# Side-chain swaps in a nanobody against a bacterial ABM domain

The target is a bacterial ABM domain-containing protein.

Target sequence: MFEPIQIPGNHVMLYNVAKLKPGYTVEDAELALGEMCEVVKETYPEFYGGLVYQSAGFVSEEGSVDPSSQPEGEDHLAILTFWESFEAHERSHADEAFRDKFSVLLEYCSDTYEIGYNLLWQGQKH

Starting nanobody, numbered sequentially rather than by an antibody scheme: QVQLQESGGGLVQAGGSLRLSCTVSGRTFNIQVLGWFRQAAGKGREFVAAMNWPDGTTYHTDSVKGRFTISKDSAKNTMYLQMNSLKPEDTAVYYCAHGAFWLWPSEAKMYLNWGQGTQVTVSS

A model of the two together, with the target as the first chain:
Amino acid sequence: MFEPIQIPGNHVMLYNVAKLKPGYTVEDAELALGEMCEVVKETYPEFYGGLVYQSAGFVSEEGSVDPSSQPEGEDHLAILTFWESFEAHERSHADEAFRDKFSVLLEYCSDTYEIGYNLLWQGQKH
Amino acid sequence: QVQLQESGGGLVQAGGSLRLSCTVSGRTFNIQVLGWFRQAAGKGREFVAAMNWPDGTTYHTDSVKGRFTISKDSAKNTMYLQMNSLKPEDTAVYYCAHGAFWLWPSEAKMYLNWGQGTQVTVSS
Repeated sequence: MFEPIQIPGNHVMLYNVAKLKPGYTVEDAELALGEMCEVVKETYPEFYGGLVYQSAGFVSEEGSVDPSSQPEGEDHLAILTFWESFEAHERSHADEAFRDKFSVLLEYCSDTYEIGYNLLWQGQKH
Repeated sequence: QVQLQESGGGLVQAGGSLRLSCTVSGRTFNIQVLGWFRQAAGKGREFVAAMNWPDGTTYHTDSVKGRFTISKDSAKNTMYLQMNSLKPEDTAVYYCAHGAFWLWPSEAKMYLNWGQGTQVTVSS
């Protein structure tokens, strides 16, 4: 059973896109991500947690998701991680164990990029 | 994805100069690192130089420091490698590459996308 994620107000989010090469599966990338997550969890108390989403396609005019509208080669993972600071996140990337696991992930990817976000507010439904 | 195209290779006499270009297309936003590697016949791929793409900070391997200069033209999405005082040992296929992290600019395994390569031949 999972508890809902509640992000402390001073935490930042790192948004990563990892696009898959043809011939690789989400399972391949998830395994590599799990190994990277283990390094971070064990070593960096500033890491709060994360979410991983798979792309589902573009929203149609009716507001439903249409997976067939996704262009070829656009299958990807959206990886959201939450940290006490951008600086703490950067320190984790300098770790050689993290670099080695990340290099395995890169073998499955045709592209990756990262964007940092500050939290403006959060809420949940009662 | 990031796509890379090299140009500017050729034959040059020792002591001469050559300028390589690497044009970036496809995904051109949030590029972190562009780098130059080279591979001489019968040898492994060797790091030459790289640039932190957002801020222009550069890093060169010791054997080319002072002779090679990496630069960019942001309006043209193009990186350059100016190679001066060329030596026969600089002979190689030169590759442009896109990398994920500036902290490890010399680590080829951190590079996702590679150009086709351009031959540089330095005669004695």

All structures and binding changes described here are computed predictions, and none has been checked by experiment.

1. N30T+N113V. The nanobody's N30, in CDR1, hydrogen-bonds to the backbone of target E114, and its N113, in CDR3, to that of target S110. Predicted affinity is lower, and the starting design remains the parent. The mutant has no reliable modelled placement. Both replacements branch at the β-carbon and lack an amide, so they may be unable to make these bonds to the target's strand.

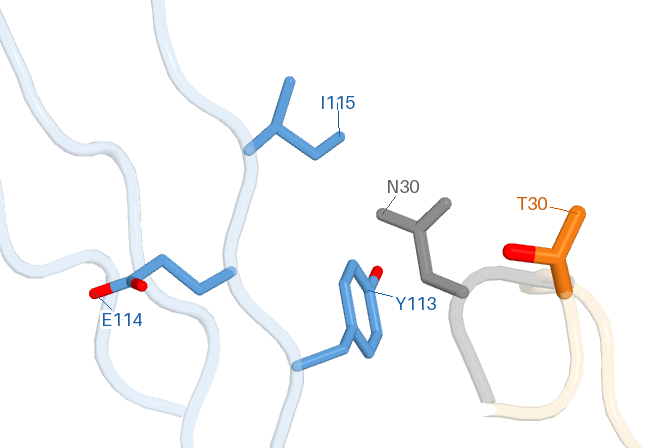
N30T is overlaid on the parent's pose near target Y113, E114 and I115, with the old side chain gray, the new one orange and target residues blue. Each close-up shows one of several predicted models, with close polar atoms joined by dashes; the discussion ignores those that don't recur across predictions.

2. K109E+M110S. In CDR3, K109 forms a salt bridge with target D100 and rests against target S103, close to the like charge of target R99. M110 lies across target R99, F102 and S103. The pair is predicted to diminish binding sharply and is dropped. No dependable pose emerges, but glutamate would face an acidic D100, and serine would leave much of this helical surface uncovered.

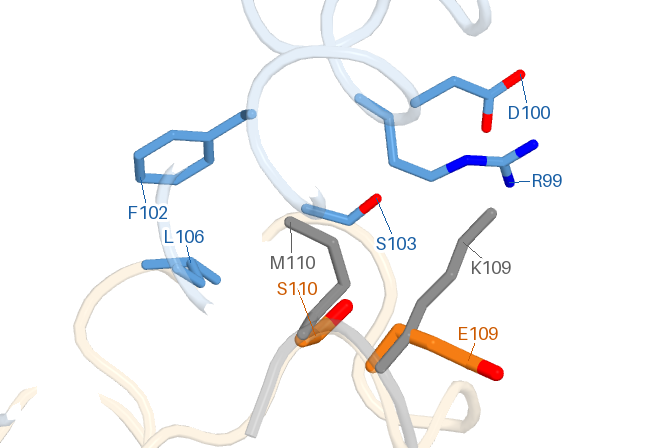
K109E+M110S is superimposed on the parent's pose beside target R99, D100, F102 and S103.

3. R27Y+N30Y. R27 of CDR1 lies against target D111 and Y113, pairs with the charge of D111 and hydrogen-bonds to the backbone of target T112. N30 bonds to the target backbone at E114. The calculation disfavors the mutant, so the parent stays. Its position on the target is uncertain. Tyrosine cannot supply a salt bridge, and rigid rings may fit poorly where slimmer polar groups meet the strand.

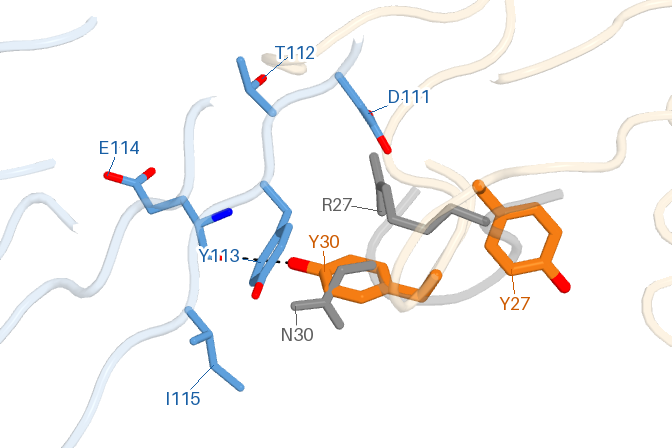
R27Y+N30Y is shown with the target strand from D111 to I115.

4. F29M+W104M. F29 in CDR1 touches target Y113, while W104 in CDR3 covers target A94 and R99. Predicted affinity is much lower, and neither swap is kept. The model cannot place this mutant with confidence. Methionine is hydrophobic but flexible, and plausibly a poor substitute for a flat aromatic face at one or both sites.

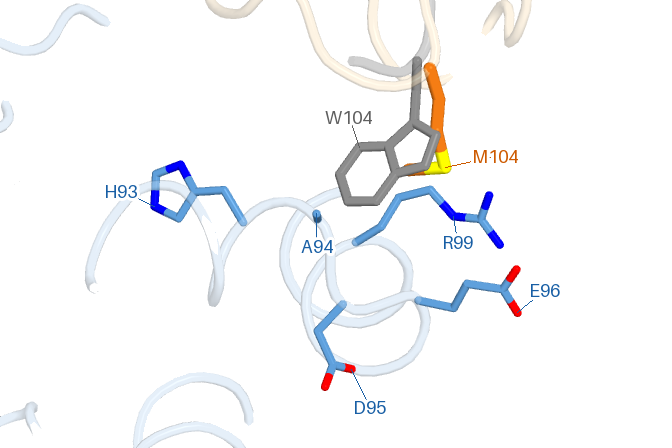
W104M is laid onto the parent's pose near target H93, A94, D95 and R99.

5. A100V+E107D. Within CDR3, A100 touches target F102, and E107 makes a salt bridge with target R99. This combination is predicted to boost binding and becomes the parent. V100 now reaches target L106 as well as F102, and the shorter D107 retains the salt bridge. Meanwhile, the nanobody's K109 loses both its bridge to target D100 and its unfavorable proximity to R99. Fuller hydrophobic packing against the helix is a reasonable explanation, although the swaps' contributions cannot be separated.

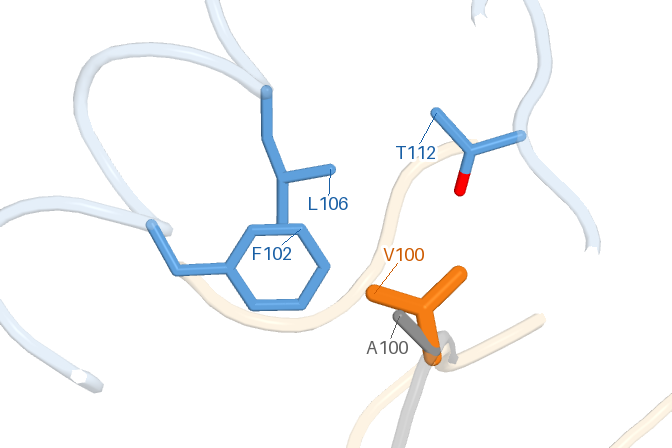
A100V is drawn with target F102, L106 and T112.

6. F29Y+L112E. The nanobody's F29 rests on target Y113. Its L112, in CDR3, contacts target L106, D111 and T112, where helix and strand lie together. The mutant is strongly disfavored by the calculation and is set aside. With no trustworthy pose, the cause can only be inferred: glutamate would put negative charge between a leucine and an aspartate. The added hydroxyl at position 29 may also matter.

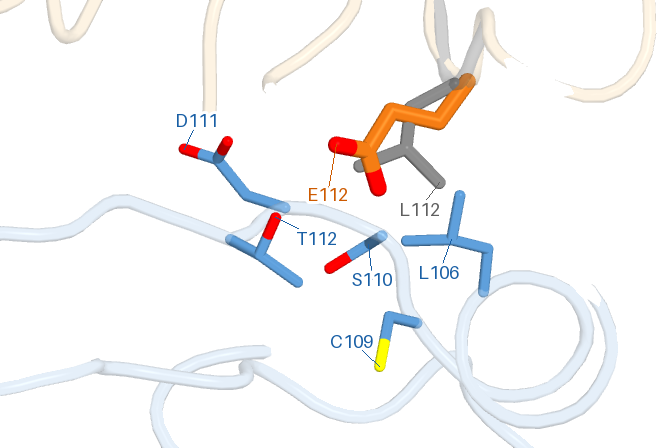
L112E is overlaid on the parent's pose beside target L106, S110, D111 and T112.

7. Q32K+K109R. Q32 in CDR1 only grazes target E114, and K109 now has just a glancing contact with target S103 and L106. Predicted affinity is higher, and both swaps are carried forward. K32 forms a salt bridge with E114. R109 restores the bridge to target D100 and the packing against S103, despite lying near target R99, and the nanobody's M110 gains contact with L106. Long basic side chains that reach exposed carboxylates probably account for the gain.

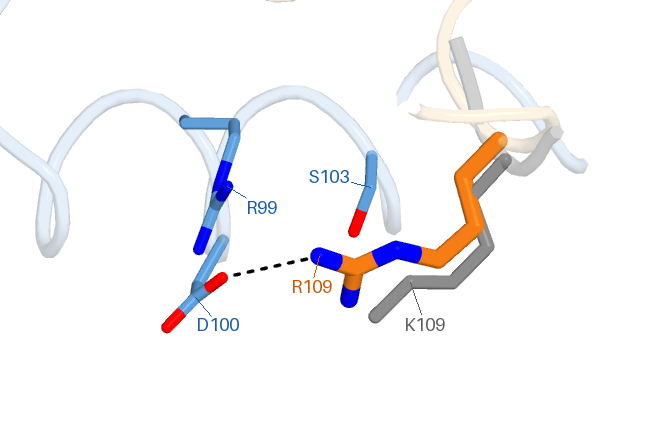
K109R is shown with target R99, D100 and S103.

8. R27A+V100I. The nanobody's R27 engages target D111, T112 and Y113, and its V100 sits against target F102 and L106. A large loss of binding is predicted, leaving the parent unchanged. The mutant finds no convincing pose. Alanine can make neither arginine's salt bridge nor its side-chain hydrogen bonds, which could be explanation enough, so whether isoleucine crowds the helix remains open.

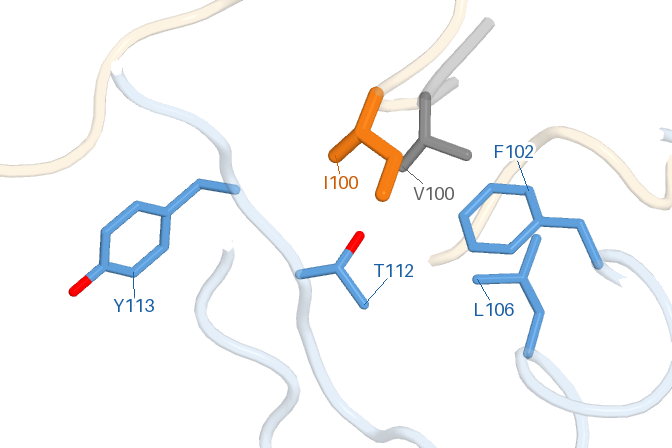
V100I is superimposed on the parent's pose among target F102, L106, T112 and Y113.

9. W104F+D107N. In this parent, W104 spans target H93, A94, D95 and R99, and D107 pairs with that same arginine. The calculation weighs heavily against the mutant, which is discarded. Its binding geometry is unresolved. Both swaps look conservative, yet the smaller ring offers less surface and the amide has no charge, so together they may loosen the hold around R99.

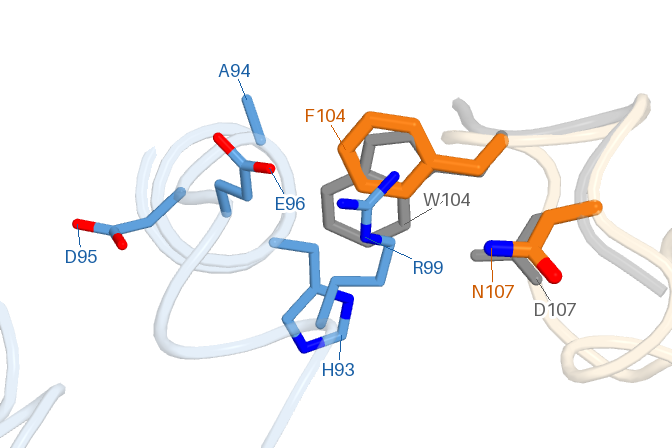
W104F+D107N is laid onto the parent's pose near target H93, A94, D95 and R99.

10. M110Y+L112W. These CDR3 residues flank target L106, with M110 also touching target R99 and S103, and L112 touching target D111 and T112. Predicted affinity falls steeply, and the parent is retained. No well-defined complex results. Bulky rings may be too large or too stiff for a surface that the aliphatic side chains already cover.

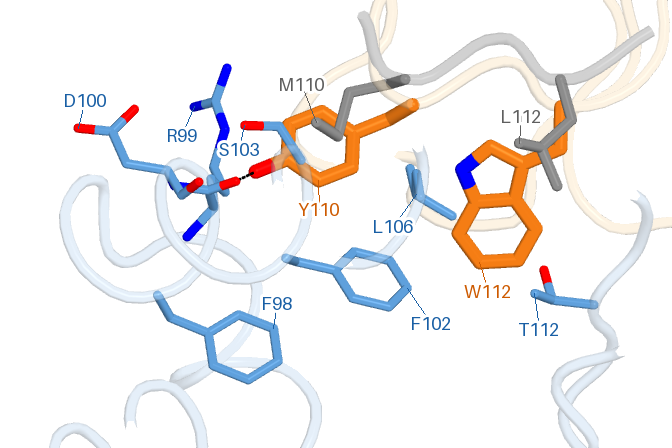
M110Y+L112W is drawn with target R99, F102, S103, L106 and T112.

11. F29K+R109I. The nanobody's F29 contacts target Y113, and its R109 bridges to target D100 while leaning on target S103. The swaps are predicted to diminish binding greatly and are not adopted. The modelled placement is unreliable. The mutant gives up both an aromatic contact and a charge pair, and either loss could contribute.

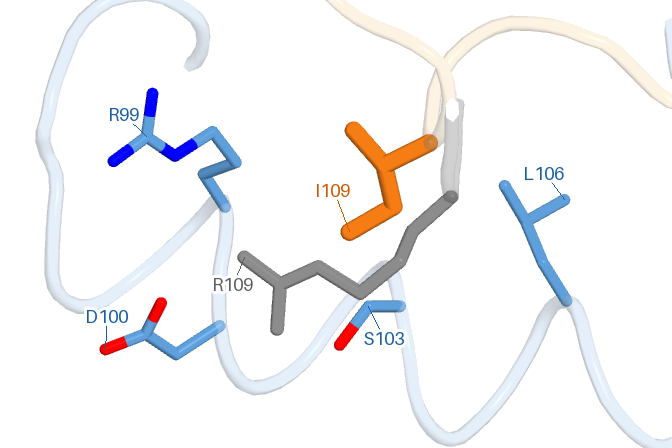
R109I is shown beside target R99, D100, S103 and L106.

12. H98N+R109L. H98 in CDR3 just brushes target D111, while R109 meets target D100 and S103 near R99. Predicted affinity is lower, so the parent stands. N98 has no persistent target contact, and L109 merely skims target L106. Relief from the like charge of R99 apparently does not make up for the lost salt bridge and packing, though the swap at 98 may share responsibility.

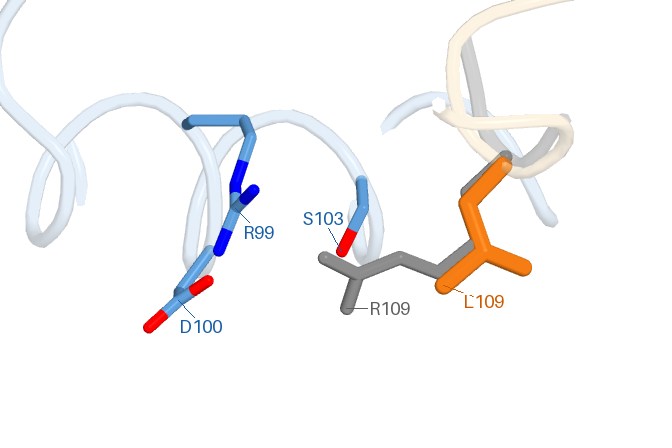
R109L is drawn with target R99, D100 and S103.

13. R27K+L112V. The nanobody's R27 holds target D111, T112 and Y113, and its L112 fits against target L106, D111 and T112. The mutant is strongly disfavored by the calculation and goes no further. K27 keeps the charge but makes no steady contact, while V112 touches target L106 and S110. The nanobody also loses the contact of framework Q1 with D111, along with N30's hydrogen bond and K32's salt bridge to target E114. This suggests that arginine's guanidinium group, leucine's reach, or both help seat the nanobody along the strand.

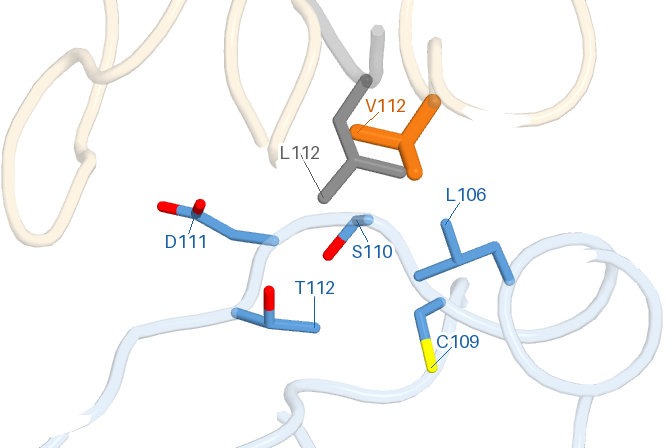
L112V is shown among target L106, S110, D111 and T112.

14. F101G+L103P. In CDR3, F101 lies against target H93 and F98, and L103 against target H93 and A94. These swaps are predicted to boost binding, and the mutant becomes the parent. G101 makes no lasting contact, P103 touches only A94, and the nanobody's M110 picks up target F102. The contacts alone do not readily explain the gain. Glycine's backbone freedom and proline's constraint may let the loop settle into a better shape.

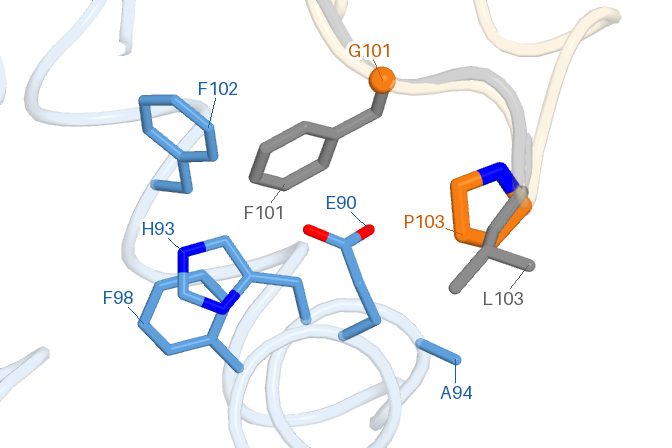
F101G+L103P is drawn with target H93, A94, F98 and F102.

15. L112H+N113H. The nanobody's L112 contacts target L106, D111 and T112, and its N113 hydrogen-bonds to the backbone of target S110. Predicted affinity is far lower, and the parent is kept. H112 preserves leucine's contacts and adds a hydrogen bond to T112, while H113 keeps the backbone bond and touches D111. Elsewhere, however, the nanobody's Q1 and R27 stop packing against D111, and its K32 against target E114. The local additions seem to come at the expense of the wider fit.

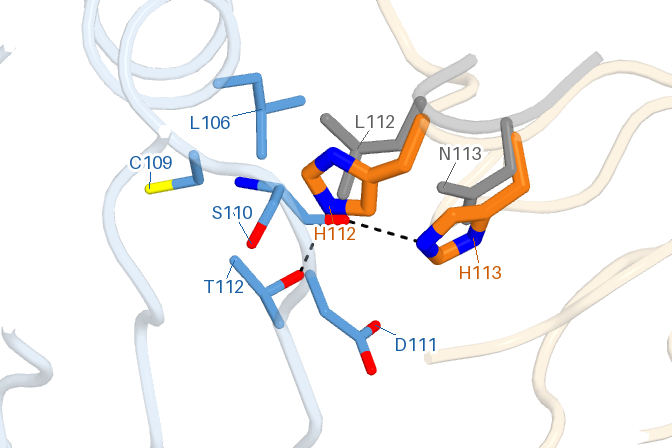
L112H+N113H is shown with target L106, S110, D111 and T112.

16. D107T+L112I. In CDR3, D107 forms the salt bridge with target R99, and L112 nestles against target L106, D111 and T112. The calculation disfavors this pair by a wide margin, and it is not taken up. No credible pose is obtained. Threonine removes the charge, and isoleucine branches closer to the backbone than leucine does, so both electrostatics and shape may suffer.

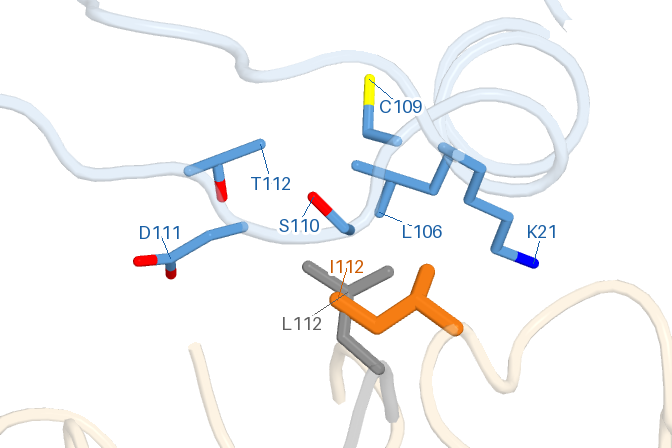
L112I is overlaid on the parent's pose near target L106, S110, D111 and T112.

The best design overall is mutant 14, which carries Q32K+A100V+F101G+L103P+E107D+K109R. Its predicted affinity is much higher than that of the starting nanobody, and its interface is modelled with moderate confidence.

Final sequence: QVQLQESGGGLVQAGGSLRLSCTVSGRTFNIKVLGWFRQAAGKGREFVAAMNWPDGTTYHTDSVKGRFTISKDSAKNTMYLQMNSLKPEDTAVYYCAHGVGWPWPSDARMYLNWGQGTQVTVSS

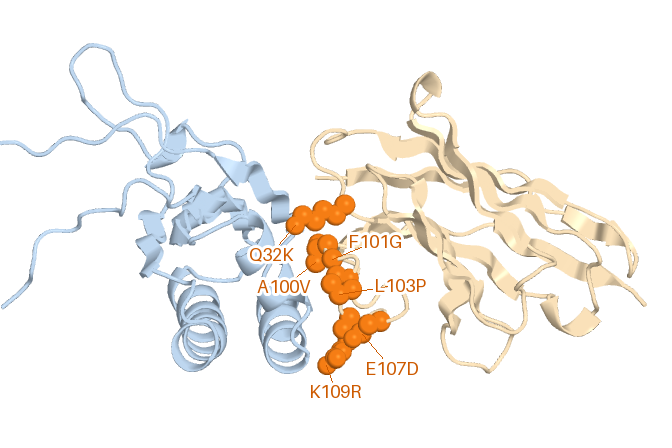
The whole final complex shows the target in pale blue and the nanobody in pale orange, with side chains that differ from the start as orange spheres.

The predictions favor a binder that grips the target's helical face and the adjoining strand together. On the helix, they favor an acid at nanobody position 107 for target R99 and a base, here arginine, at 109 for target D100. Around these, the nanobody's W104 covers target A94 and R99, while its V100, M110 and L112 provide aliphatic packing around target F102 and L106. Glycine at 101 with proline at 103 is preferred to the larger original pair.

Along the strand, the favored design places R27 against target D111, F29 against target Y113 and K32 against target E114, with N30 and N113 bonding to the target's backbone. Because the swaps come in pairs, each individual preference is an inference. Even so, the calculations argue against removing the charge at 107 or 109, replacing R27, F29 or W104, or crowding the helix with rings at 110 and 112. Every mutant that alters L112 is strongly disfavored, even with valine or isoleucine, which suggests that this site needs the right shape as well as a hydrophobic side chain.